# Minibinder substitutions against a Thermoplasma PRC-barrel protein

The starting design was an 87-residue minibinder modelled against a PRC-barrel domain-containing protein from Thermoplasma. All structures and effects on binding described here were computed, and none was tested experimentally.

Target sequence: MSSFEAYTIENLRGKYVYTNKGIFVGQVSDVILDFDNNVVHGLFIAKTNEKLVKDGDPISIPYNYVRSIGDIIILKSFPDLMHI

Starting binder sequence: SSFSLNLKRGPDGKPEKPLELKELIKYLSKKFKEIIKKGKKEGKSKEEVAKELREVIRELRKEGLISKSAQRSILRSLKFWLKKKYN

Co-folded model of the target and the binder:
């Protein structure tokens, strides 16, 4: 079963998000839906890891950046420029 | 509606589990597009259409197909989407 198809909004909220290198990004604060394309648009993280995102600022992760969803969420990649 | 949701229900007639994300998005997208298209054709205001859209979400919550927190998430997504549709 695909992990994406088995989850609800409730399941996704609060999940821990990690880069493909195992670096913690933050917890999912909200799920943003795309009603035009019938897909999840992205995952909103209200407080991010300051080592990855300047000042721990909130970000929206495009859903196509997600590699897998299980007990945690693992991303395909994460831009290094946010690391500064 | 032409797309009926058939879900397992507990002894009290309520769905046993919240609606899965794939089915939720599919249902909402179809209903929302139909309501906006019809509302624009009929000259309804953005506010009149928004009320109808929120009622779809309220019915899902009433039926136990989404939680209160999921309802809030969907309403936020709807708000941004409506801005795009009505400028």
């Amino acid at each position: 079963m695909s992990s994406f198809e088995a989850y609800t909004i409730e399941n996704l909220r609060g999940k821990y998000v990690y880069t493909n290198k195992g670096i913690f990004v933050g917890q999912v604060s909200d799920v943003i839906l795309d009603f035009d394309n019938n897909v999840v648009h992205g995952l909103f993280i209200a407080k991010t890891n300051e080592k990855l995102v300047k000042d721990g600022d909130p970000i929206s992760i495009p859903y196509n950046y997600v590699r897998s969803i299980g007990d945690i969420i693992i991303l395909k990649s994460f831009p290094d420029l946010m690391h500064i | 509606s032409s797309f009926s949701l058939n879900l397992k229900r507990g002894p009290d007639g309520k769905p046993e589990k919240p609606l899965e994300l794939k089915e939720l998005i599919k249902y909402l997208s179809k209903k929302f597009k139909e309501i906006i298209k019809k509302g624009k054709k009929e000259g309804k205001s953005k506010e009149e259409v928004a009320k109808e859209l929120r009622e779809v979400i309220r019915e899902l919550r009433k039926e136990g197909l989404i939680s209160k927190s999921a309802q809030r998430s969907i309403l936020r997504s709807l708000k941004f989407w409506l801005k795009k549709k009505y400028n």

The binder engaged the target mainly through helices 1 and 3. Its Leu21, Leu24, Ala70 and Ile74 gathered around target Ile9, while its Leu28, Phe32 and Trp81 lay against target Phe35, in a loop. Binder Arg76 formed a salt bridge with target Asp30, and binder Lys84 and Lys85 did so with target Asp36. Each trial was compared with the baseline, the best design up to that point.

## Lys26 to Tyr

Changing binder Lys26 to Tyr left the modelled interface about the same. Neither side chain at this helix 1 position made steady contact with the target, and the baseline was kept.

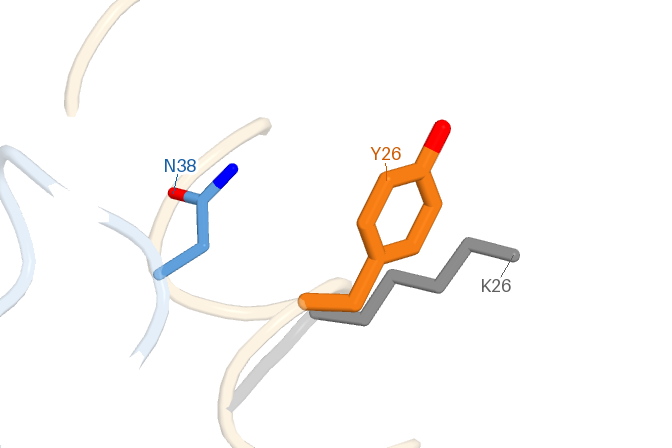
Binder Lys26 to Tyr with target Asn38, showing the old side chain in gray, the new in orange and the target in blue. Here and below, any dashes link polar atoms that lie close in one sampled model; the text counts only contacts that most of the models share.

## Ile25 to Leu

Binder Ile25 to Leu, in helix 1, made little difference to the modelled interface and was not adopted. Both isomers rested on target Leu33, Asn38 and Val39. Leucine traded target Val40 for Phe35, apparently an even exchange of hydrophobic contact.

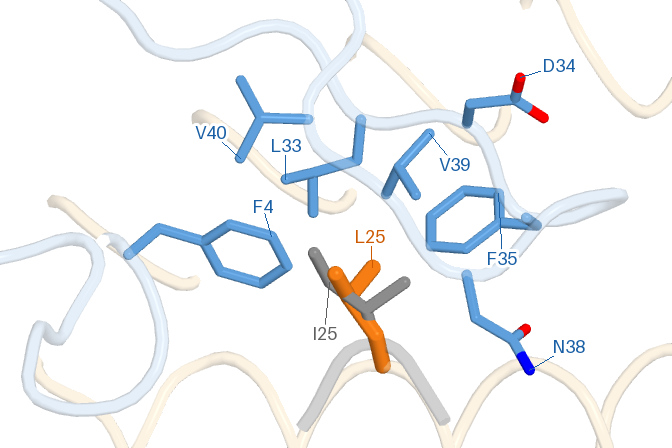
Binder Ile25 to Leu, with target residues including Leu33, Phe35 and Val40.

## Leu78 to Phe

The modelled interface held steady when binder Leu78 became Phe. Either residue at this helix 3 position only grazed target Phe35. Binder Lys33 lost its contacts with target Asp36 at no evident cost, and leucine stayed.

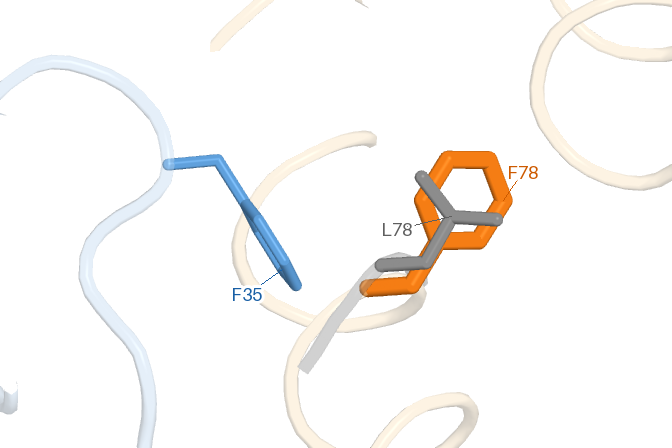
Binder Leu78 to Phe, with target Phe35.

## Glu20 to Thr

With binder Glu20 changed to Thr, the modelled interface improved. This loop residue still touched target Ala6 and added a hydrogen bond to the backbone of target Glu5, while binder Leu21 gained target Phe4 and Thr8. A short, neutral side chain may sit more easily beside this acidic stretch. Thr20 entered the baseline.

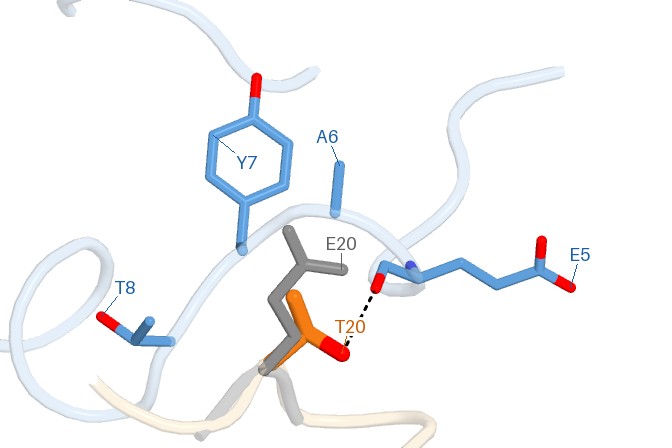
Binder Glu20 to Thr, with target Glu5, Ala6, Tyr7 and Thr8.

## Lys22 to Asn and Phe32 to Met

Binder Lys22 to Asn and Phe32 to Met, both in helix 1, together made the modelled interface deteriorate. Asn22 kept contact with target Glu5 and added a backbone hydrogen bond to it, and Met32 still met target Phe35. However, binder Ser29 stopped packing against that ring, and binder Lys33 let go of target Asp36. Neither substitution could be blamed alone, and both were dropped.

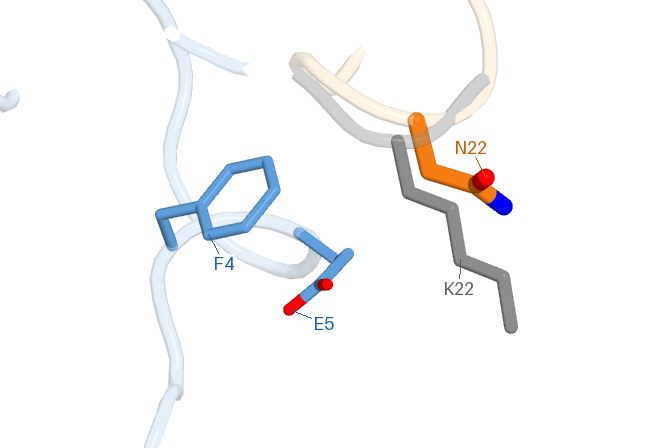
Binder Lys22 to Asn, with target Phe4 and Glu5.

## Ser77 to His and Trp81 to Tyr

The modelled interface deteriorated with binder Ser77 to His and Trp81 to Tyr in helix 3. His77 kept the hydrogen bond to target Leu33's backbone and reached target Val31 and Ile32, but left Phe35. Tyr81 retained target Phe35 while losing tryptophan's packing and hydrogen bond with Asp36. Either change could have loosened the fit to that loop, and the pair was discarded.

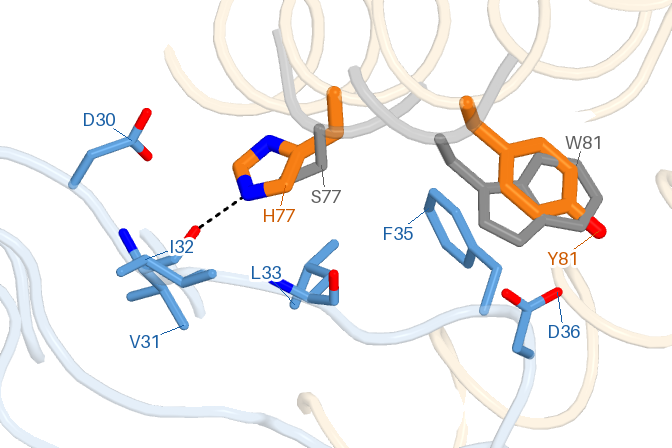
Binder Ser77 to His and Trp81 to Tyr, with target residues including Leu33, Phe35 and Asp36.

## Lys33 to Gln

Replacing binder Lys33 with Gln had no appreciable effect on the modelled interface. In place of lysine's contacts with target Asp36, glutamine hydrogen-bonded to the backbone of target Phe35. This helix 1 position seemed not to need a charge, though the baseline retained lysine.

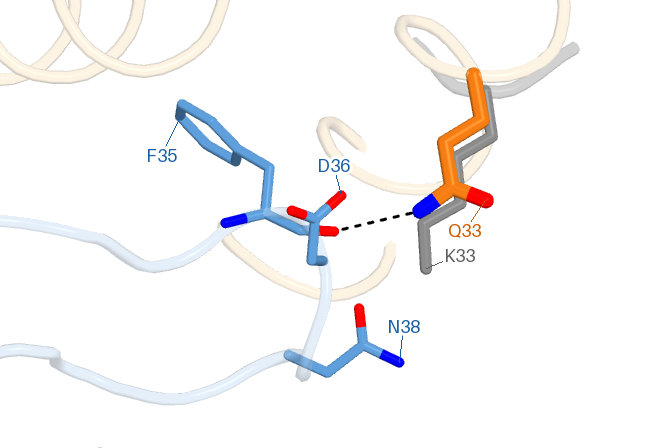
Binder Lys33 to Gln, with target Phe35, Asp36 and Asn38.

## Ser29 to Leu

Binder Ser29 to Leu caused the modelled interface to deteriorate sharply and was rejected. From helix 1, serine had nestled against target Phe35, hydrogen-bonding to its backbone and to target Asn38. The leucine variant could not be placed reliably on the target, so crowding was a plausible but unconfirmed cause.

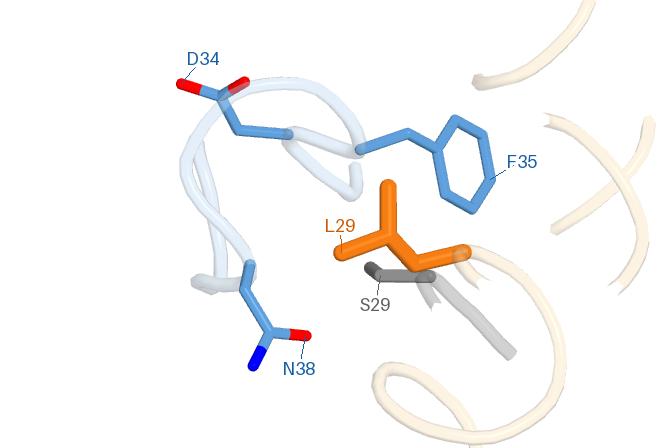
Binder Ser29 to Leu, with target Asp34, Phe35 and Asn38.

## Leu21 to Pro

When binder Leu21 in helix 1 became Pro, the modelled interface deteriorated. Leucine had packed against target Phe4, Tyr7, Thr8, Ile9, Leu12 and Val40 and shared a backbone hydrogen bond with Tyr7. Proline touched only target Thr8, and its lack of an amide hydrogen probably cost it that bond. Binder Thr20 and Lys22 also lost their contacts, and the substitution was set aside.

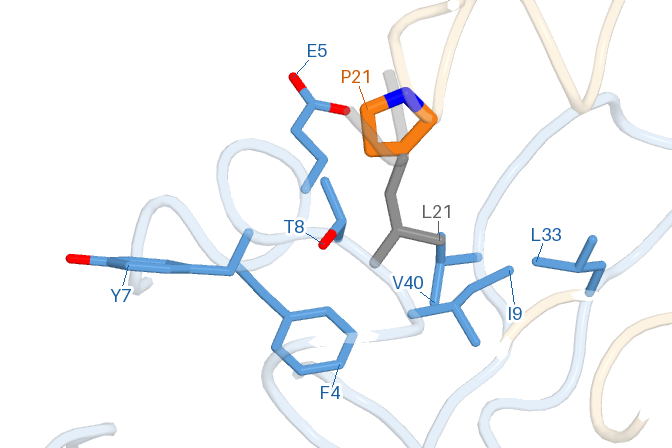
Binder Leu21 to Pro, with target residues including Tyr7, Thr8 and Ile9.

## Ile74 to Val

Shortening binder Ile74 to Val left the modelled interface essentially unchanged. Isoleucine had pressed on target Ile9 from helix 3, whereas valine merely brushed target Ile9, Leu33 and Phe35. Other binder residues around that isoleucine may have compensated. The baseline stood.

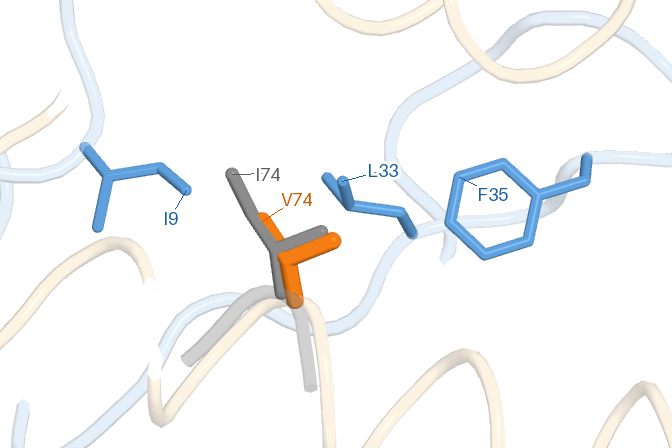
Binder Ile74 to Val, with target Ile9, Leu33 and Phe35.

## Phe32 to His

The modelled interface deteriorated on changing binder Phe32 to His, so phenylalanine remained. Both rings lay against target Phe35, but the more polar histidine was probably a poorer partner for it. Binder Lys33 also lost target Asp36, and binder Thr20 its hydrogen bond to target Glu5.

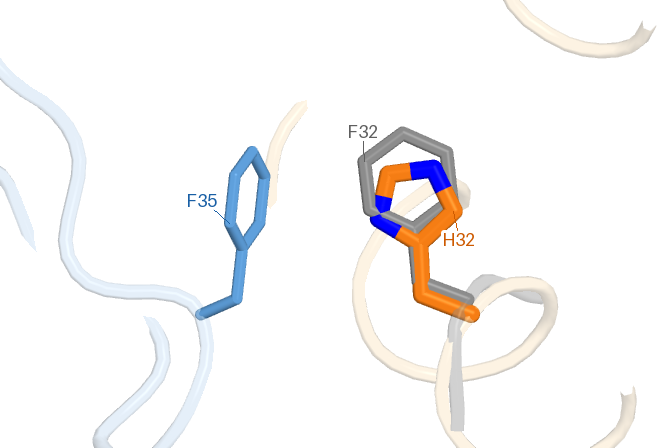
Binder Phe32 to His, with target Phe35.

## Leu78 to Trp

Binder Leu78 to Trp led to a deterioration of the modelled interface and was not kept. Like leucine and phenylalanine, tryptophan scarcely reached target Phe35. The contacts did not explain the result.

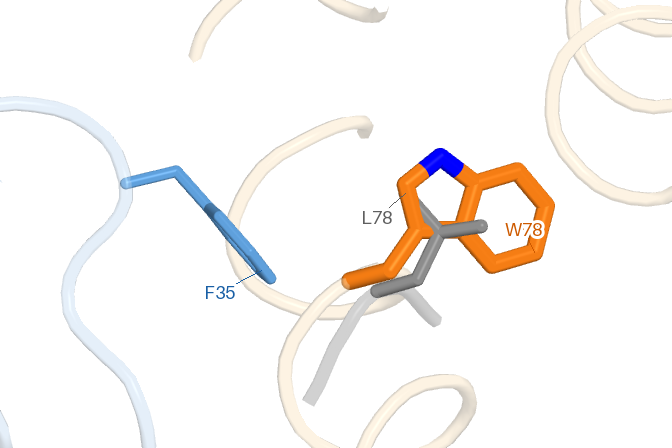
Binder Leu78 to Trp, with target Phe35.

## Leu21 to Val

With Val replacing binder Leu21, the modelled interface stayed level. Valine gave up target Phe4, Leu12 and Val40 but preserved packing on Tyr7, Thr8 and Ile9 and the backbone hydrogen bond with Tyr7. Those central contacts appeared sufficient, though leucine stayed in the baseline.

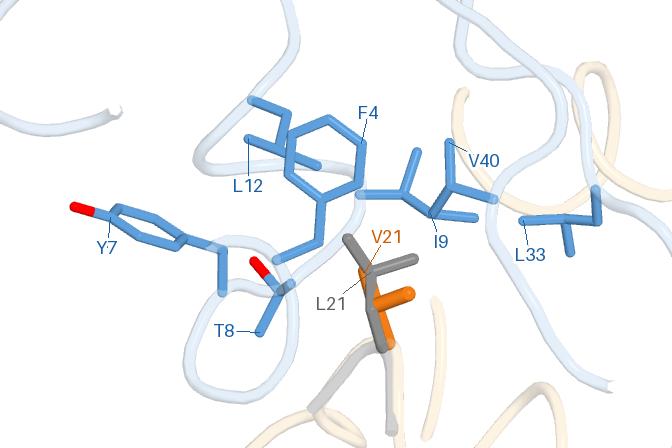
Binder Leu21 to Val, with target residues including Tyr7, Thr8 and Ile9.

## Arg76 to Met

Changing binder Arg76 to Met improved the modelled interface. The salt bridge from helix 3 to target Asp30 gave way to packing across target Asp30, Ile32 and Phe44. Covering these strand residues with a flexible, nonpolar side chain was probably worth more than the charge pair. Binder Leu24 also gained target Leu33, and binder Arg72 hydrogen-bonded to the backbone of target Ser29. Met76 joined Thr20 in the baseline.

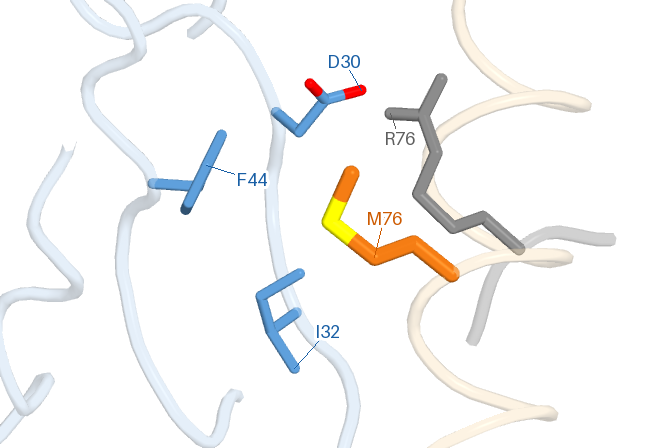
Binder Arg76 to Met, with target Asp30, Ile32 and Phe44.

## Leu21 to Lys

The modelled interface deteriorated greatly with binder Leu21 to Lys. Lysine hydrogen-bonded to target Glu5's backbone and still touched target Val40, but abandoned Phe4, Tyr7, Thr8 and Ile9, including the backbone bond with Tyr7. Binder Leu24 also came away from target Ile9 and Leu33. A charge likely suited this hydrophobic patch poorly, and the baseline was unchanged.

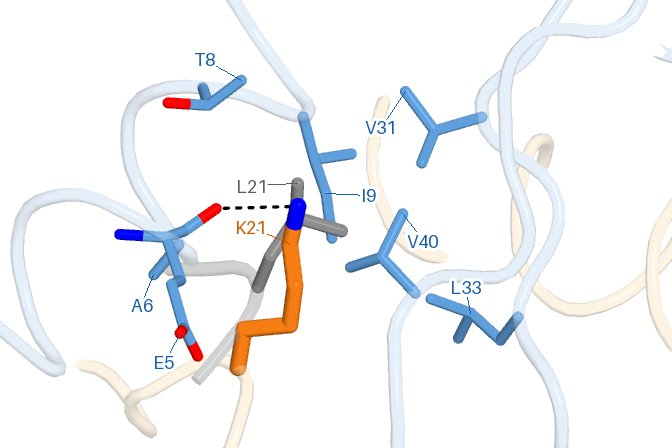
Binder Leu21 to Lys, with target residues including Glu5, Ile9 and Val40.

## Ser77 to Tyr

Binder Ser77 to Tyr produced a large deterioration in the modelled interface and was discarded. Tyrosine lay on target Ile32 and Leu33 but lacked serine's hydrogen bond to the Leu33 backbone and its contact with Phe35. Binder Leu24 and Lys33 lost contacts too. Consistent with the earlier histidine variant, a ring seemed too bulky here.

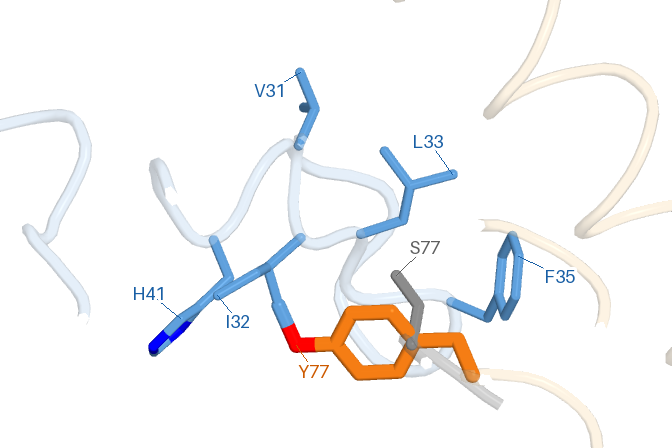
Binder Ser77 to Tyr, with target residues including Ile32, Leu33 and Phe35.

## Ser29 to Ala

Trimming binder Ser29 to Ala hardly altered the modelled interface. Alanine still packed against target Phe35, without serine's hydrogen bonds to target Phe35 and Asn38. Taken with the leucine variant, this suggested that small size mattered more than the hydroxyl. Serine was retained.

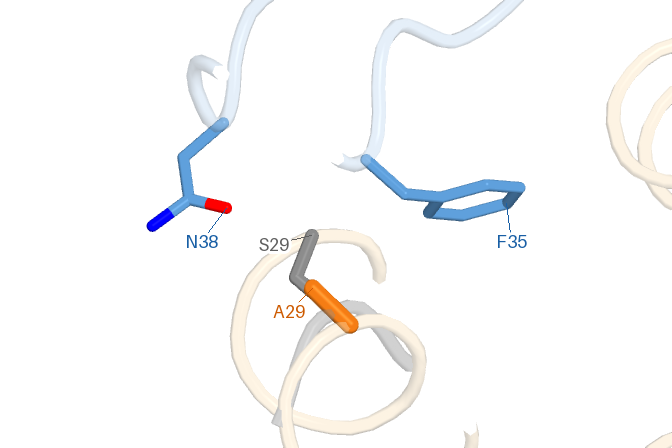
Binder Ser29 to Ala, with target Phe35 and Asn38.

## Ile25 to Phe

Enlarging binder Ile25 to Phe made the modelled interface deteriorate. Phenylalanine swapped target Val40 for Phe35, as leucine had done harmlessly. This time, however, binder Leu21 lost target Thr8, and binder Leu24 lost target Ile9 and Leu33. The ring may have displaced its neighbours, and it was not carried forward.

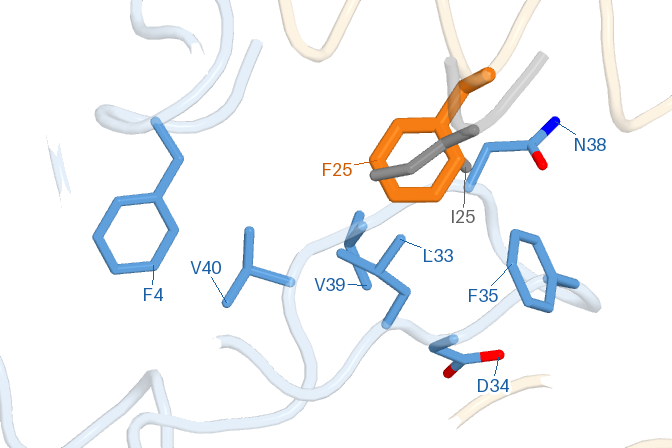
Binder Ile25 to Phe, with target residues including Leu33, Phe35 and Val40.

## Leu21 to Ile and Trp81 to Phe

Combining binder Leu21 to Ile with Trp81 to Phe improved the modelled interface. Ile21 preserved the backbone bond with target Tyr7 and packing on Tyr7, Thr8 and Ile9, while exchanging Phe4 and Val40 for Glu5 and Leu12. Phe81 still covered target Phe35 and Asp36, without tryptophan's hydrogen bond to Asp36. A closer nonpolar fit at either site could explain the gain, as neither substitution was tried alone. Both entered the baseline.

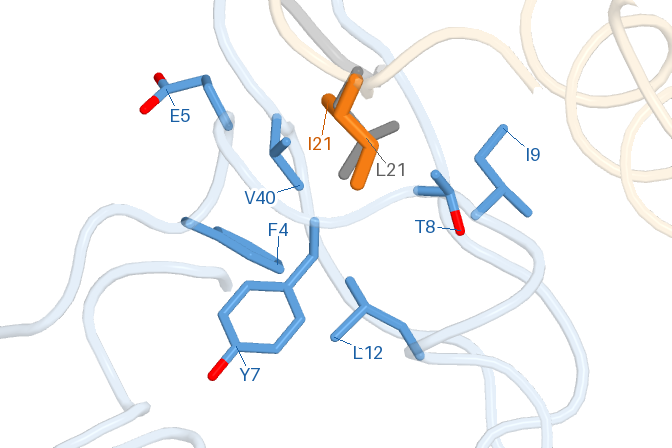
Binder Leu21 to Ile, with target residues including Tyr7, Ile9 and Leu12.

## Final design

The best design overall carried Thr20, Ile21, Met76 and Phe81. Its modelled interface was confidently predicted and much improved over the start.

Final binder sequence: SSFSLNLKRGPDGKPEKPLTIKELIKYLSKKFKEIIKKGKKEGKSKEEVAKELREVIRELRKEGLISKSAQRSILMSLKFFLKKKYN

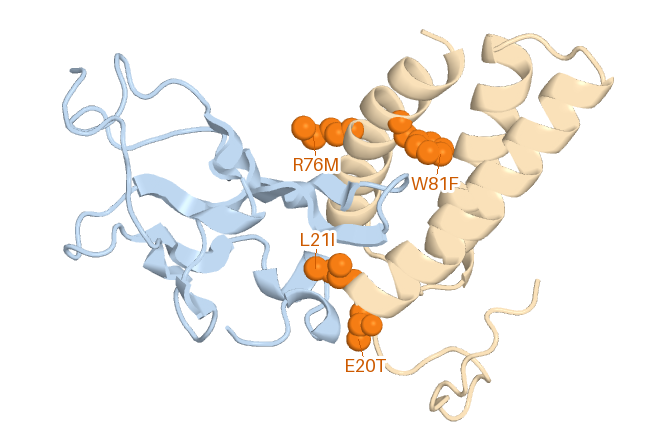
The final complex, with the target pale blue, the binder pale orange and the side chains that differ from the start as orange spheres.

## What the predictions favored

The predictions favored nonpolar cover around target Ile9, Leu33 and Phe35. Binder position 21 suited a branched aliphatic residue that kept the backbone hydrogen bond with target Tyr7, and position 25 suited isoleucine or leucine. Against target Phe35, the preferred designs had phenylalanine at binder position 32 and phenylalanine or tryptophan at 81.

Small side chains were favored where the binder met the target's backbone: serine or alanine at binder position 29, and serine at 77. Neutral residues beat the original charged ones at binder positions 20 and 76, with threonine beside target Glu5 and Ala6 and methionine over target Ile32 and Phe44.

In the binder, the predictions argued against proline or lysine at 21, phenylalanine at 25, leucine at 29, histidine at 32, a bulky ring at 77 and tryptophan at 78.